Mutating a minibinder against a bacterial polyketide cyclase

The target was a bacterial polyketide cyclase. Its binding site combined aromatic side chains with a stretch of loop and several charged residues.

Target sequence: MTITTEKSKEIVLAFYERYNARDVEGAVSYLGETYMQHNPWVTDGPEGFRRFVTFLRDNFPDGRNEVKRVIAEHDIVCLHVHSRRVPGETGRAIMDVFRVDERGKIVEHWDVIQAIPDNIYPPVNDNGYF

Starting binder, 90 residues: SNYTVKTLEELKNMSFQEIIQHMNAVAADPDSPDFREQAKNAFRAALQKIKDNGGELKLEHLYSKFADDMSPDKFLNIKDLLKEVYKEFQ

Structure prediction before any mutation:
């Protein structure tokens, strides 16, 4: 039985709030044992995620991820995010994608990351990345 | 070494993205006899390109920029070397 769209969205947003707050164990508590990681810089499982969020907390304590859009269907939730690890940087545009299992645990993650240029090439429109 | 050693002049002639790729390989092998000089020369070339393109050199922003394209362990291997090179540009 597949988790509902509304429940998966609720779970991922609650998880992301803990992640944004650098509440390491709070964020880890949402993950299943098999948390399959597709970001090449983060290892699989809850321990890989724990180390990554600890790294962010220790090295970028004032970081902030602003969720701009949420798209969800059944067990898949996609977050459109403006991520800045330090105040004042242009940051990154991220699509963070999560899969939630029938128990309500987050068991898989993908991302697509685009660095937002500081001012190297003028854009051909004035709409920005968000 | 898991990479070809580059001179500073060679690094300066590479694109920013090519320098980042080289830096990633260097950061993965901190026990290489070339590690310190290769990491610092890659940073020298990269920071010069940022400066030449009108970018501002703020250490915290540089940490964020270089951490984006490598694992935490790789970044931590070279973080202090970035700070050393940053001081050269002050």
């Amino acid at each position: 039985m597949t988790i509902t769209t509304e429940k998966s969205k609720e779970i991922v947003l609650a998880f992301y709030e803990r992640y944004n707050a650098r509440d390491v164990e709070g964020a880890v508590s949402y993950l299943g044992e098999t948390y399959m990681q597709h970001n090449p810089w983060v290892t699989d499982g809850p321990e890989g995620f724990r180390r990554f969020v600890t790294f962010l907390r220790d090295n970028f304590p004032d970081g902030r991820n602003e969720v701009k859009r949420v798209i969800a269907e059944h067990d898949i939730v996609c977050l459109h995010v403006h991520s800045r690890r330090v105040p004042g940087e242009t940051g990154r545009a991220i699509m963070d994608v999560f899969r939630v299992d029938e128990r309500g645990k987050i068991v898989e993650h993908w991302d697509v990351i685009q660095a937002i240029p500081d001012n190297i090439y003028p854009p051909v429109n004035d709409n920005g990345y968000f | 070494s898991n990479y070809t050693v580059k001179t500073l002049e060679e690094l300066k002639n590479m694109s920013f993205q090519e320098i980042i790729q080289h830096m990633n390989a260097v950061a993965a092998d901190p026990d290489s006899p070339d590690f310190r000089e290769q990491a610092k020369n890659a940073f020298r070339a990269a920071l010069q390109k940022i400066k030449d393109n009108g970018g501002e050199l703020k250490l915290e922003h540089l940490y964020s920029k270089f951490a984006d394209d490598m694992s935490p362990d790789k970044f931590l291997n070279i973080k202090d070397l970035l700070k050393e090179v940053y001081k050269e540009f002050q």

On the target, F55 and N59 lay in a helix, R92 in a strand, and W41, F60 and R85 through E89 in loops. The binder faced them mainly with helices 4 and 5. All structures and binding effects here are a prediction model's guesses, presumably reasonable but never measured. Each variant was made from the baseline, the best design up to that point, and every mutation was in the binder.

Variant 1. P72N, in helix 5, came out far behind in the prediction. Both the proline and the asparagine rested against target F55, so no lost contact explained the drop. Proline's rigid, nonpolar ring may have set up the start of the helix and suited the aromatic neighbor better than a polar amide.

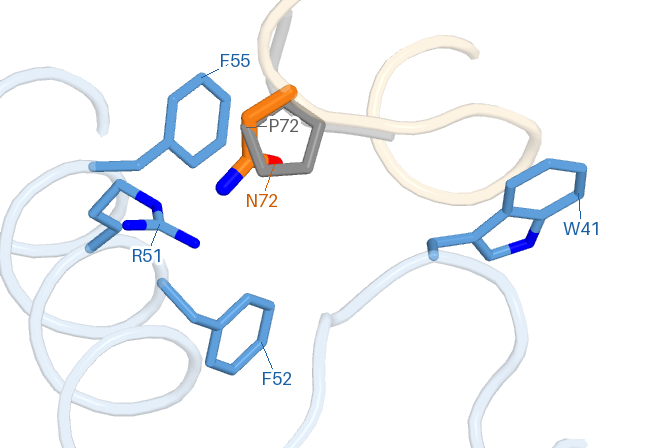
P72N near target W41, R51, F52 and F55, with the old side chain in gray, the new one in orange and target residues in blue. Dashes in these pictures mark polar contacts in a single prediction; the discussion ignores those that don't recur across predictions.

Variant 2. F75M and L76I, both in helix 5, were together expected to hurt. Both positions still met target F55, and binder S64 gained packing and a backbone hydrogen bond with target R85. The original side chains perhaps fitted better, since hydrophobic residues of different shapes are not interchangeable.

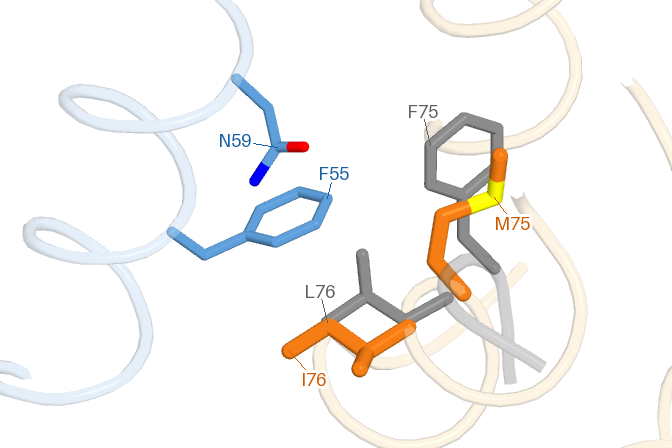
F75M and L76I with target F55 and N59.

Variant 3. Pairing Y63F in helix 4 with K79E in helix 5 put the design far behind in the prediction. Position 63 stayed against target F60 without its hydroxyl, but glutamate at 79 lost lysine's hydrogen bond to target N59. That loss was a plausible cause, and a new contact between binder E60 and target V86 did not compensate.

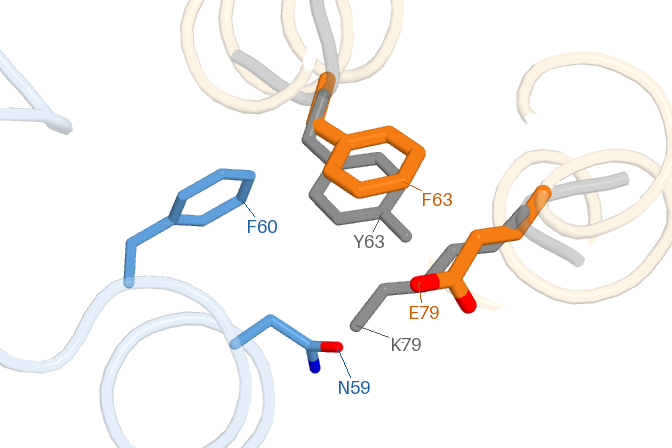
Y63F and K79E beside target N59 and F60.

Variant 4. Y63H came out about level in the prediction, and the baseline kept its tyrosine. Histidine lay against target F60 as tyrosine had, suggesting that a smaller flat ring could do the same job.

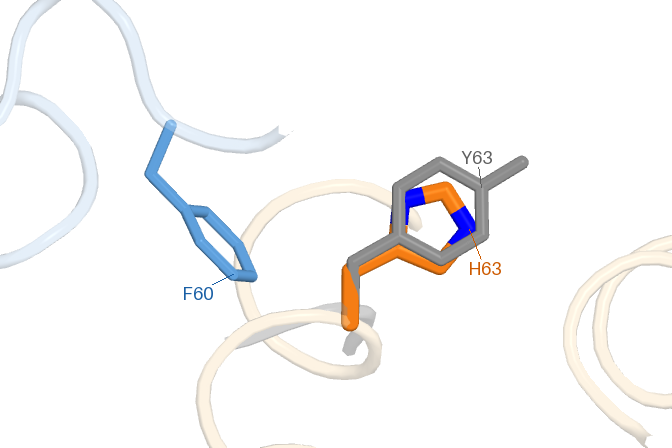
Y63H next to target F60.

Variant 5. H61Y, in helix 4, was expected to help and entered the baseline. Histidine had touched target V86 and E89 and hydrogen-bonded to the backbone of target P87. Tyrosine kept that packing, added target G88 and moved the hydrogen bond to the G88 backbone, while binder E60 gained contact with target V86. The longer ring and its hydroxyl probably matched this loop better.

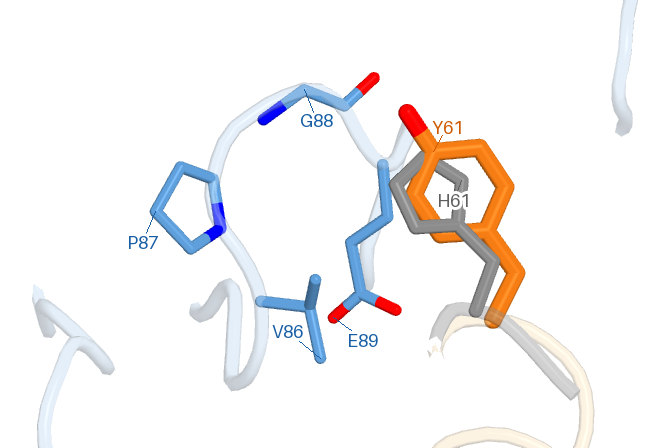
H61Y with target V86, P87, G88 and E89.

Variant 6. E56D in a loop, combined with K79A, fell far behind in the prediction. Either acid at 56 only grazed target D118, whereas alanine at 79 gave up the hydrogen bond to target N59 and had no consistent contact left. As in variant 3, this pointed to the lysine without isolating it.

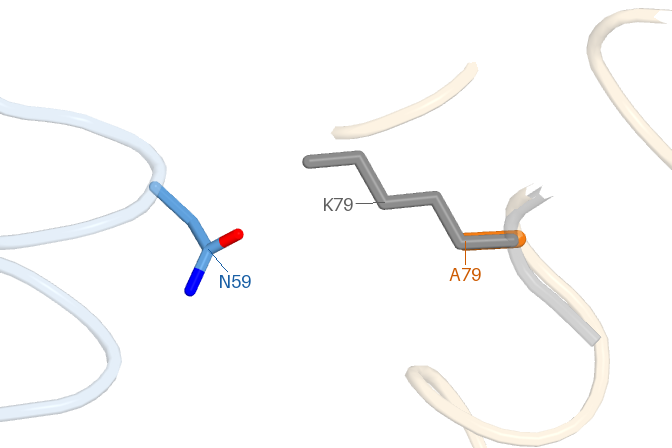
K79A and target N59.

Variant 7. With D69E in helix 4 and K74R in helix 5, the design came out ahead in the prediction, and both mutations were carried forward. Each preserved its charge and only brushed target W41, before and after. The contacts did not explain the gain or show which mutation supplied it.

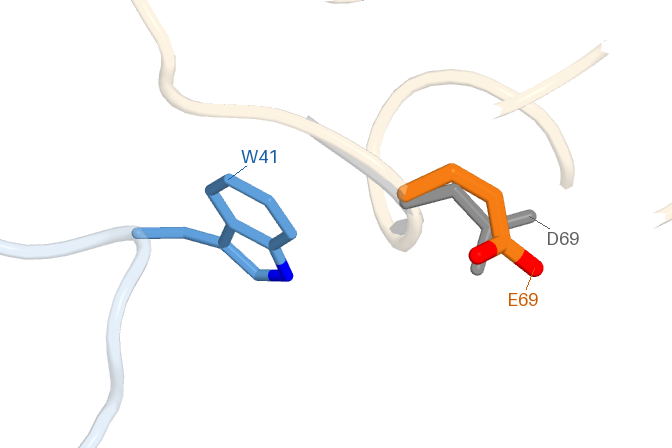
D69E near target W41.

Variant 8. Y63M with P72M was expected to hurt badly. Methionine at 63 still met target F60, and methionine at 72 reached target R51 as well as F55, but binder N24 lost its contact with target W41. Trading two rings for flexible chains may have loosened the fit despite the added reach.

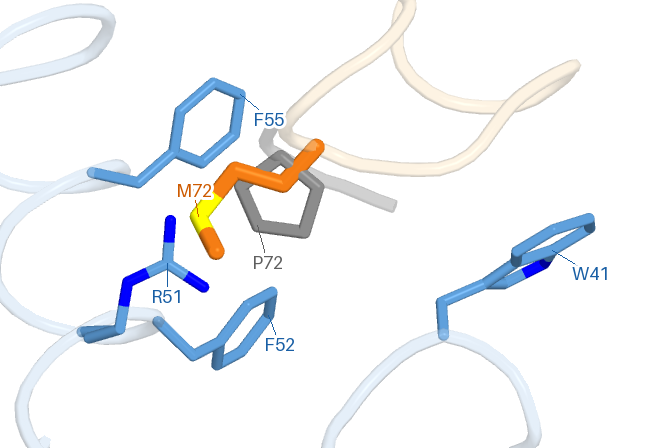
P72M among target W41, R51, F52 and F55.

Variant 9. The prediction placed Y63T plus the loop mutation M70Q far behind. Position 63 kept its contact with target F60, and 70 remained marginal to target W41. Elsewhere, binder N24 left target W41, binder Y61 lost its hydrogen bond to target G88, and binder D68 lost its salt bridge to target R85. Such scattered losses suggested that the binder had shifted.

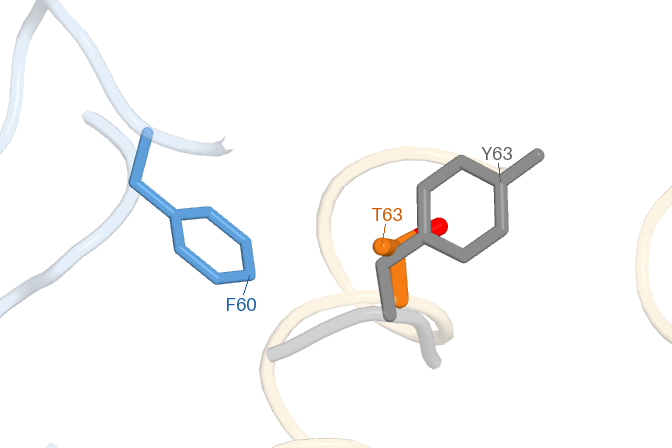
Y63T beside target F60.

Variant 10. A67K in helix 4, together with P72E, came out far behind in the prediction. In the baseline, alanine sat against target F55 and F60, and proline against F55. The mutated binder could not be placed reliably, so its contacts were unknown. Putting charges against this aromatic surface was probably costly.

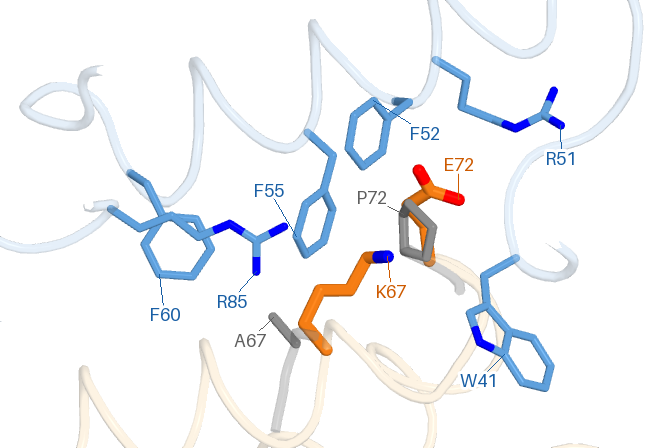
A67K and P72E with target residues including F55 and F60.

Variant 11. S64M, in helix 4, was expected to hurt greatly on its own. The baseline serine hydrogen-bonded to target E89 and R92. Methionine replaced those bonds with packing against target F60, R85 and E89, while binder Y61 lost its hold on target G88 and E89. The longer side chain seemed to crowd a tight polar spot.

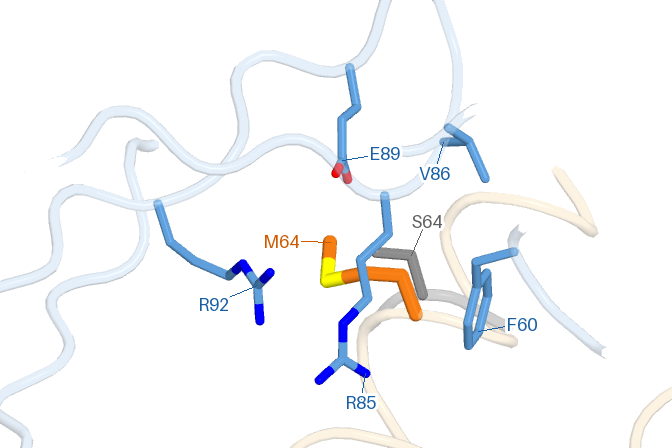
S64M amid target F60, R85, V86, E89 and R92.

Variant 12. E60D and D68S, both in helix 4, came out ahead in the prediction and joined the baseline. Position 60 stayed on target V86. Serine at 68 still touched target R92 but gave up aspartate's salt bridges to target R85 and R92. Those bridges may not have repaid the cost of stripping water from the charges, though either mutation could have supplied the gain.

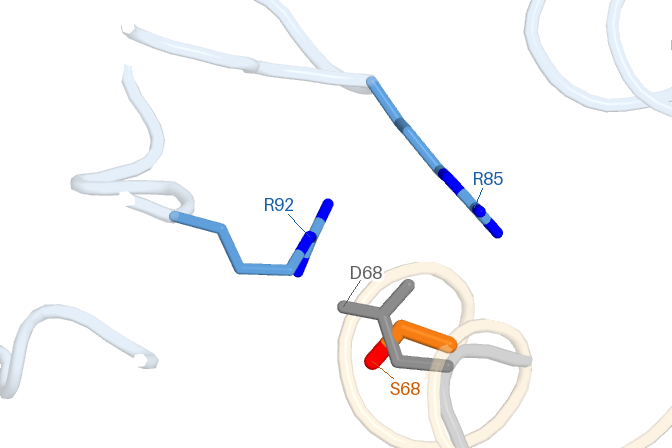
D68S with target R85 and R92.

Variant 13. Combining M70F with P72M left the design far behind in the prediction. Position 70 still hardly reached target W41. Methionine at 72 added target R51 and F52 to its F55 contact, and binder D73 formed a salt bridge with that arginine. However, binder N24 came off target W41 and binder A67 off target F55, so the new contacts may have displaced more useful ones.

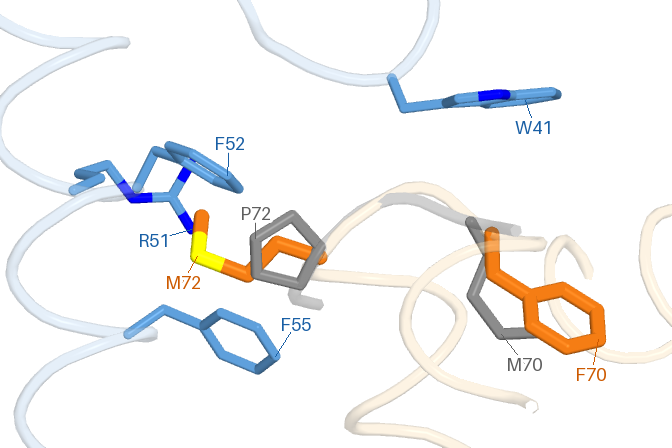
M70F and P72M near target W41, R51, F52 and F55.

Variant 14. S64T and F75V were jointly expected to hurt a great deal. Threonine touched target F60, V86 and E89 and kept the hydrogen bond to E89, but lost the one to target R92. Valine stayed on target F55, while binder A67 left it and binder K65 gained a salt bridge to target D118. Extra bulk at 64, reduced bulk at 75, or both could have been responsible.

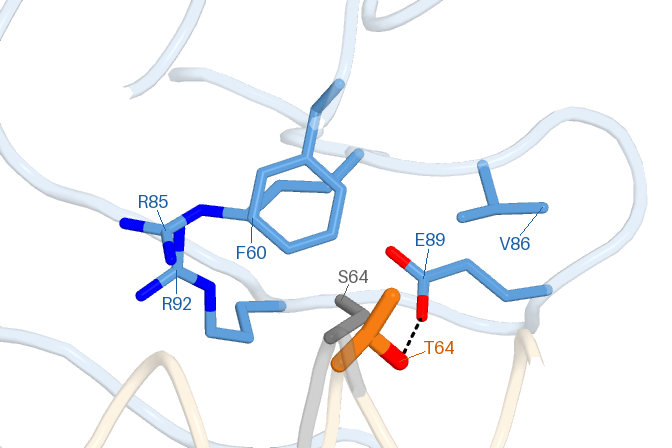
S64T with target F60, R85, V86, E89 and R92.

Variant 15. E56Y was expected to make little difference and was not kept. Glutamate had scarcely touched target D118, whereas the tyrosine residue made a backbone hydrogen bond with it. An added bond at the rim, where water competes, was perhaps worth little.

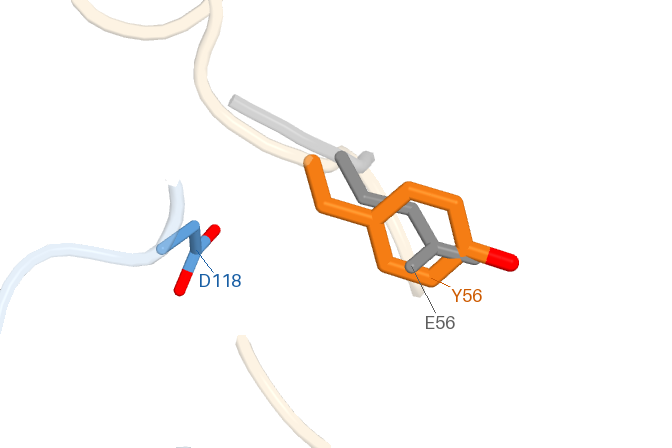
E56Y beside target D118.

Variant 16. The loop mutation G55K, paired with S64W, finished far behind in the prediction. Glycine had only skimmed target D118, while serine had bonded to target E89 and R92. No dependable arrangement of the new complex emerged. Given variant 11, tryptophan's bulk was the likelier cause.

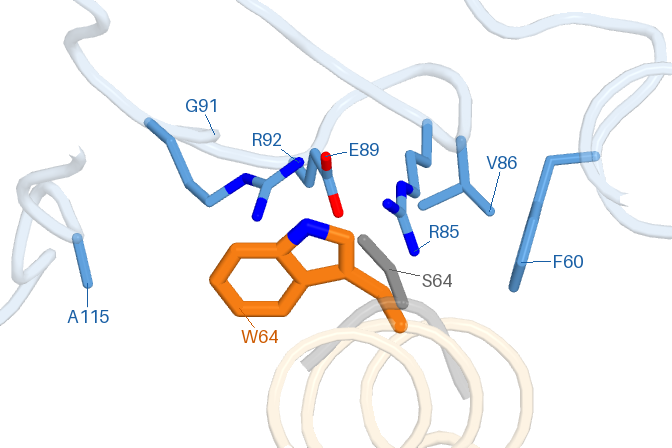
S64W among target residues including F60, R85, E89 and R92.

Variant 17. G55W with M70V was expected to hurt substantially. Position 55 went from grazing target D118 to resting on target P117, and 70 stayed at the fringe of target W41. Binder N24 and A67 lost their contacts with target W41 and F55, respectively. Either mutation may have distorted a binder loop, since glycine permits unusual backbone turns and valine restricts them.

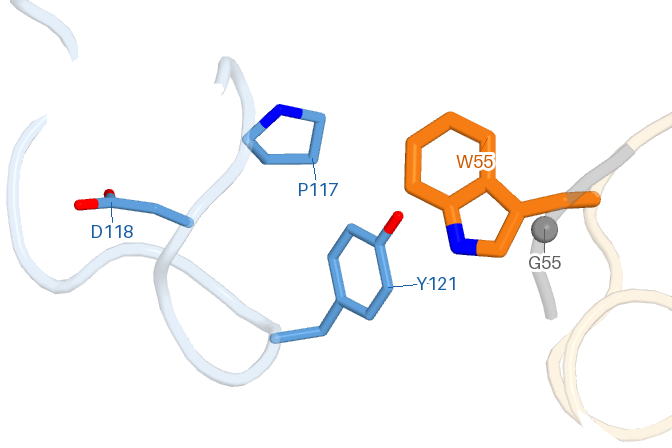
G55W near target P117, D118 and Y121.

The best design was variant 12, carrying E60D, H61Y, D68S, D69E and K74R. It came out far ahead of the starting binder in the prediction, with a confidently modelled interface.

Final sequence: SNYTVKTLEELKNMSFQEIIQHMNAVAADPDSPDFREQAKNAFRAALQKIKDNGGELKLDYLYSKFASEMSPDRFLNIKDLLKEVYKEFQ

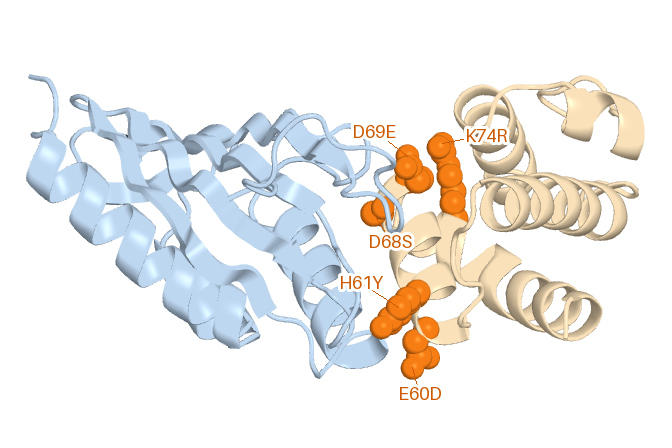
The final complex, with the target in pale blue, the binder in pale orange and side chains that differ from the start as orange spheres.

Against this target, the predictions favored a binder that covered the aromatic patch with closely fitting, largely nonpolar side chains. Binder P72, F75 and L76 met target F55, the small A67 spanned target F55 and F60, and either tyrosine or histidine at 63 served against target F60. Binder N24 and S71 lay against target W41. Among these positions, the case for proline at 72 was the most direct.

Around that patch, the predictions favored well-placed hydrogen bonds: tyrosine at binder 61 for the target G88 backbone, a small serine at 64 for target E89 and R92, and probably lysine at 79 for target N59. Binder D60 with S68, and E69 with R74, were supported only as pairs, and salt bridges from position 68 appeared dispensable. The predictions argued against bulk at 64 and replacing P72 and, less directly, against charges facing target F55 or changes to binder G55 and M70. Extra contacts alone were a poor guide to predicted binding, especially when established ones disappeared elsewhere.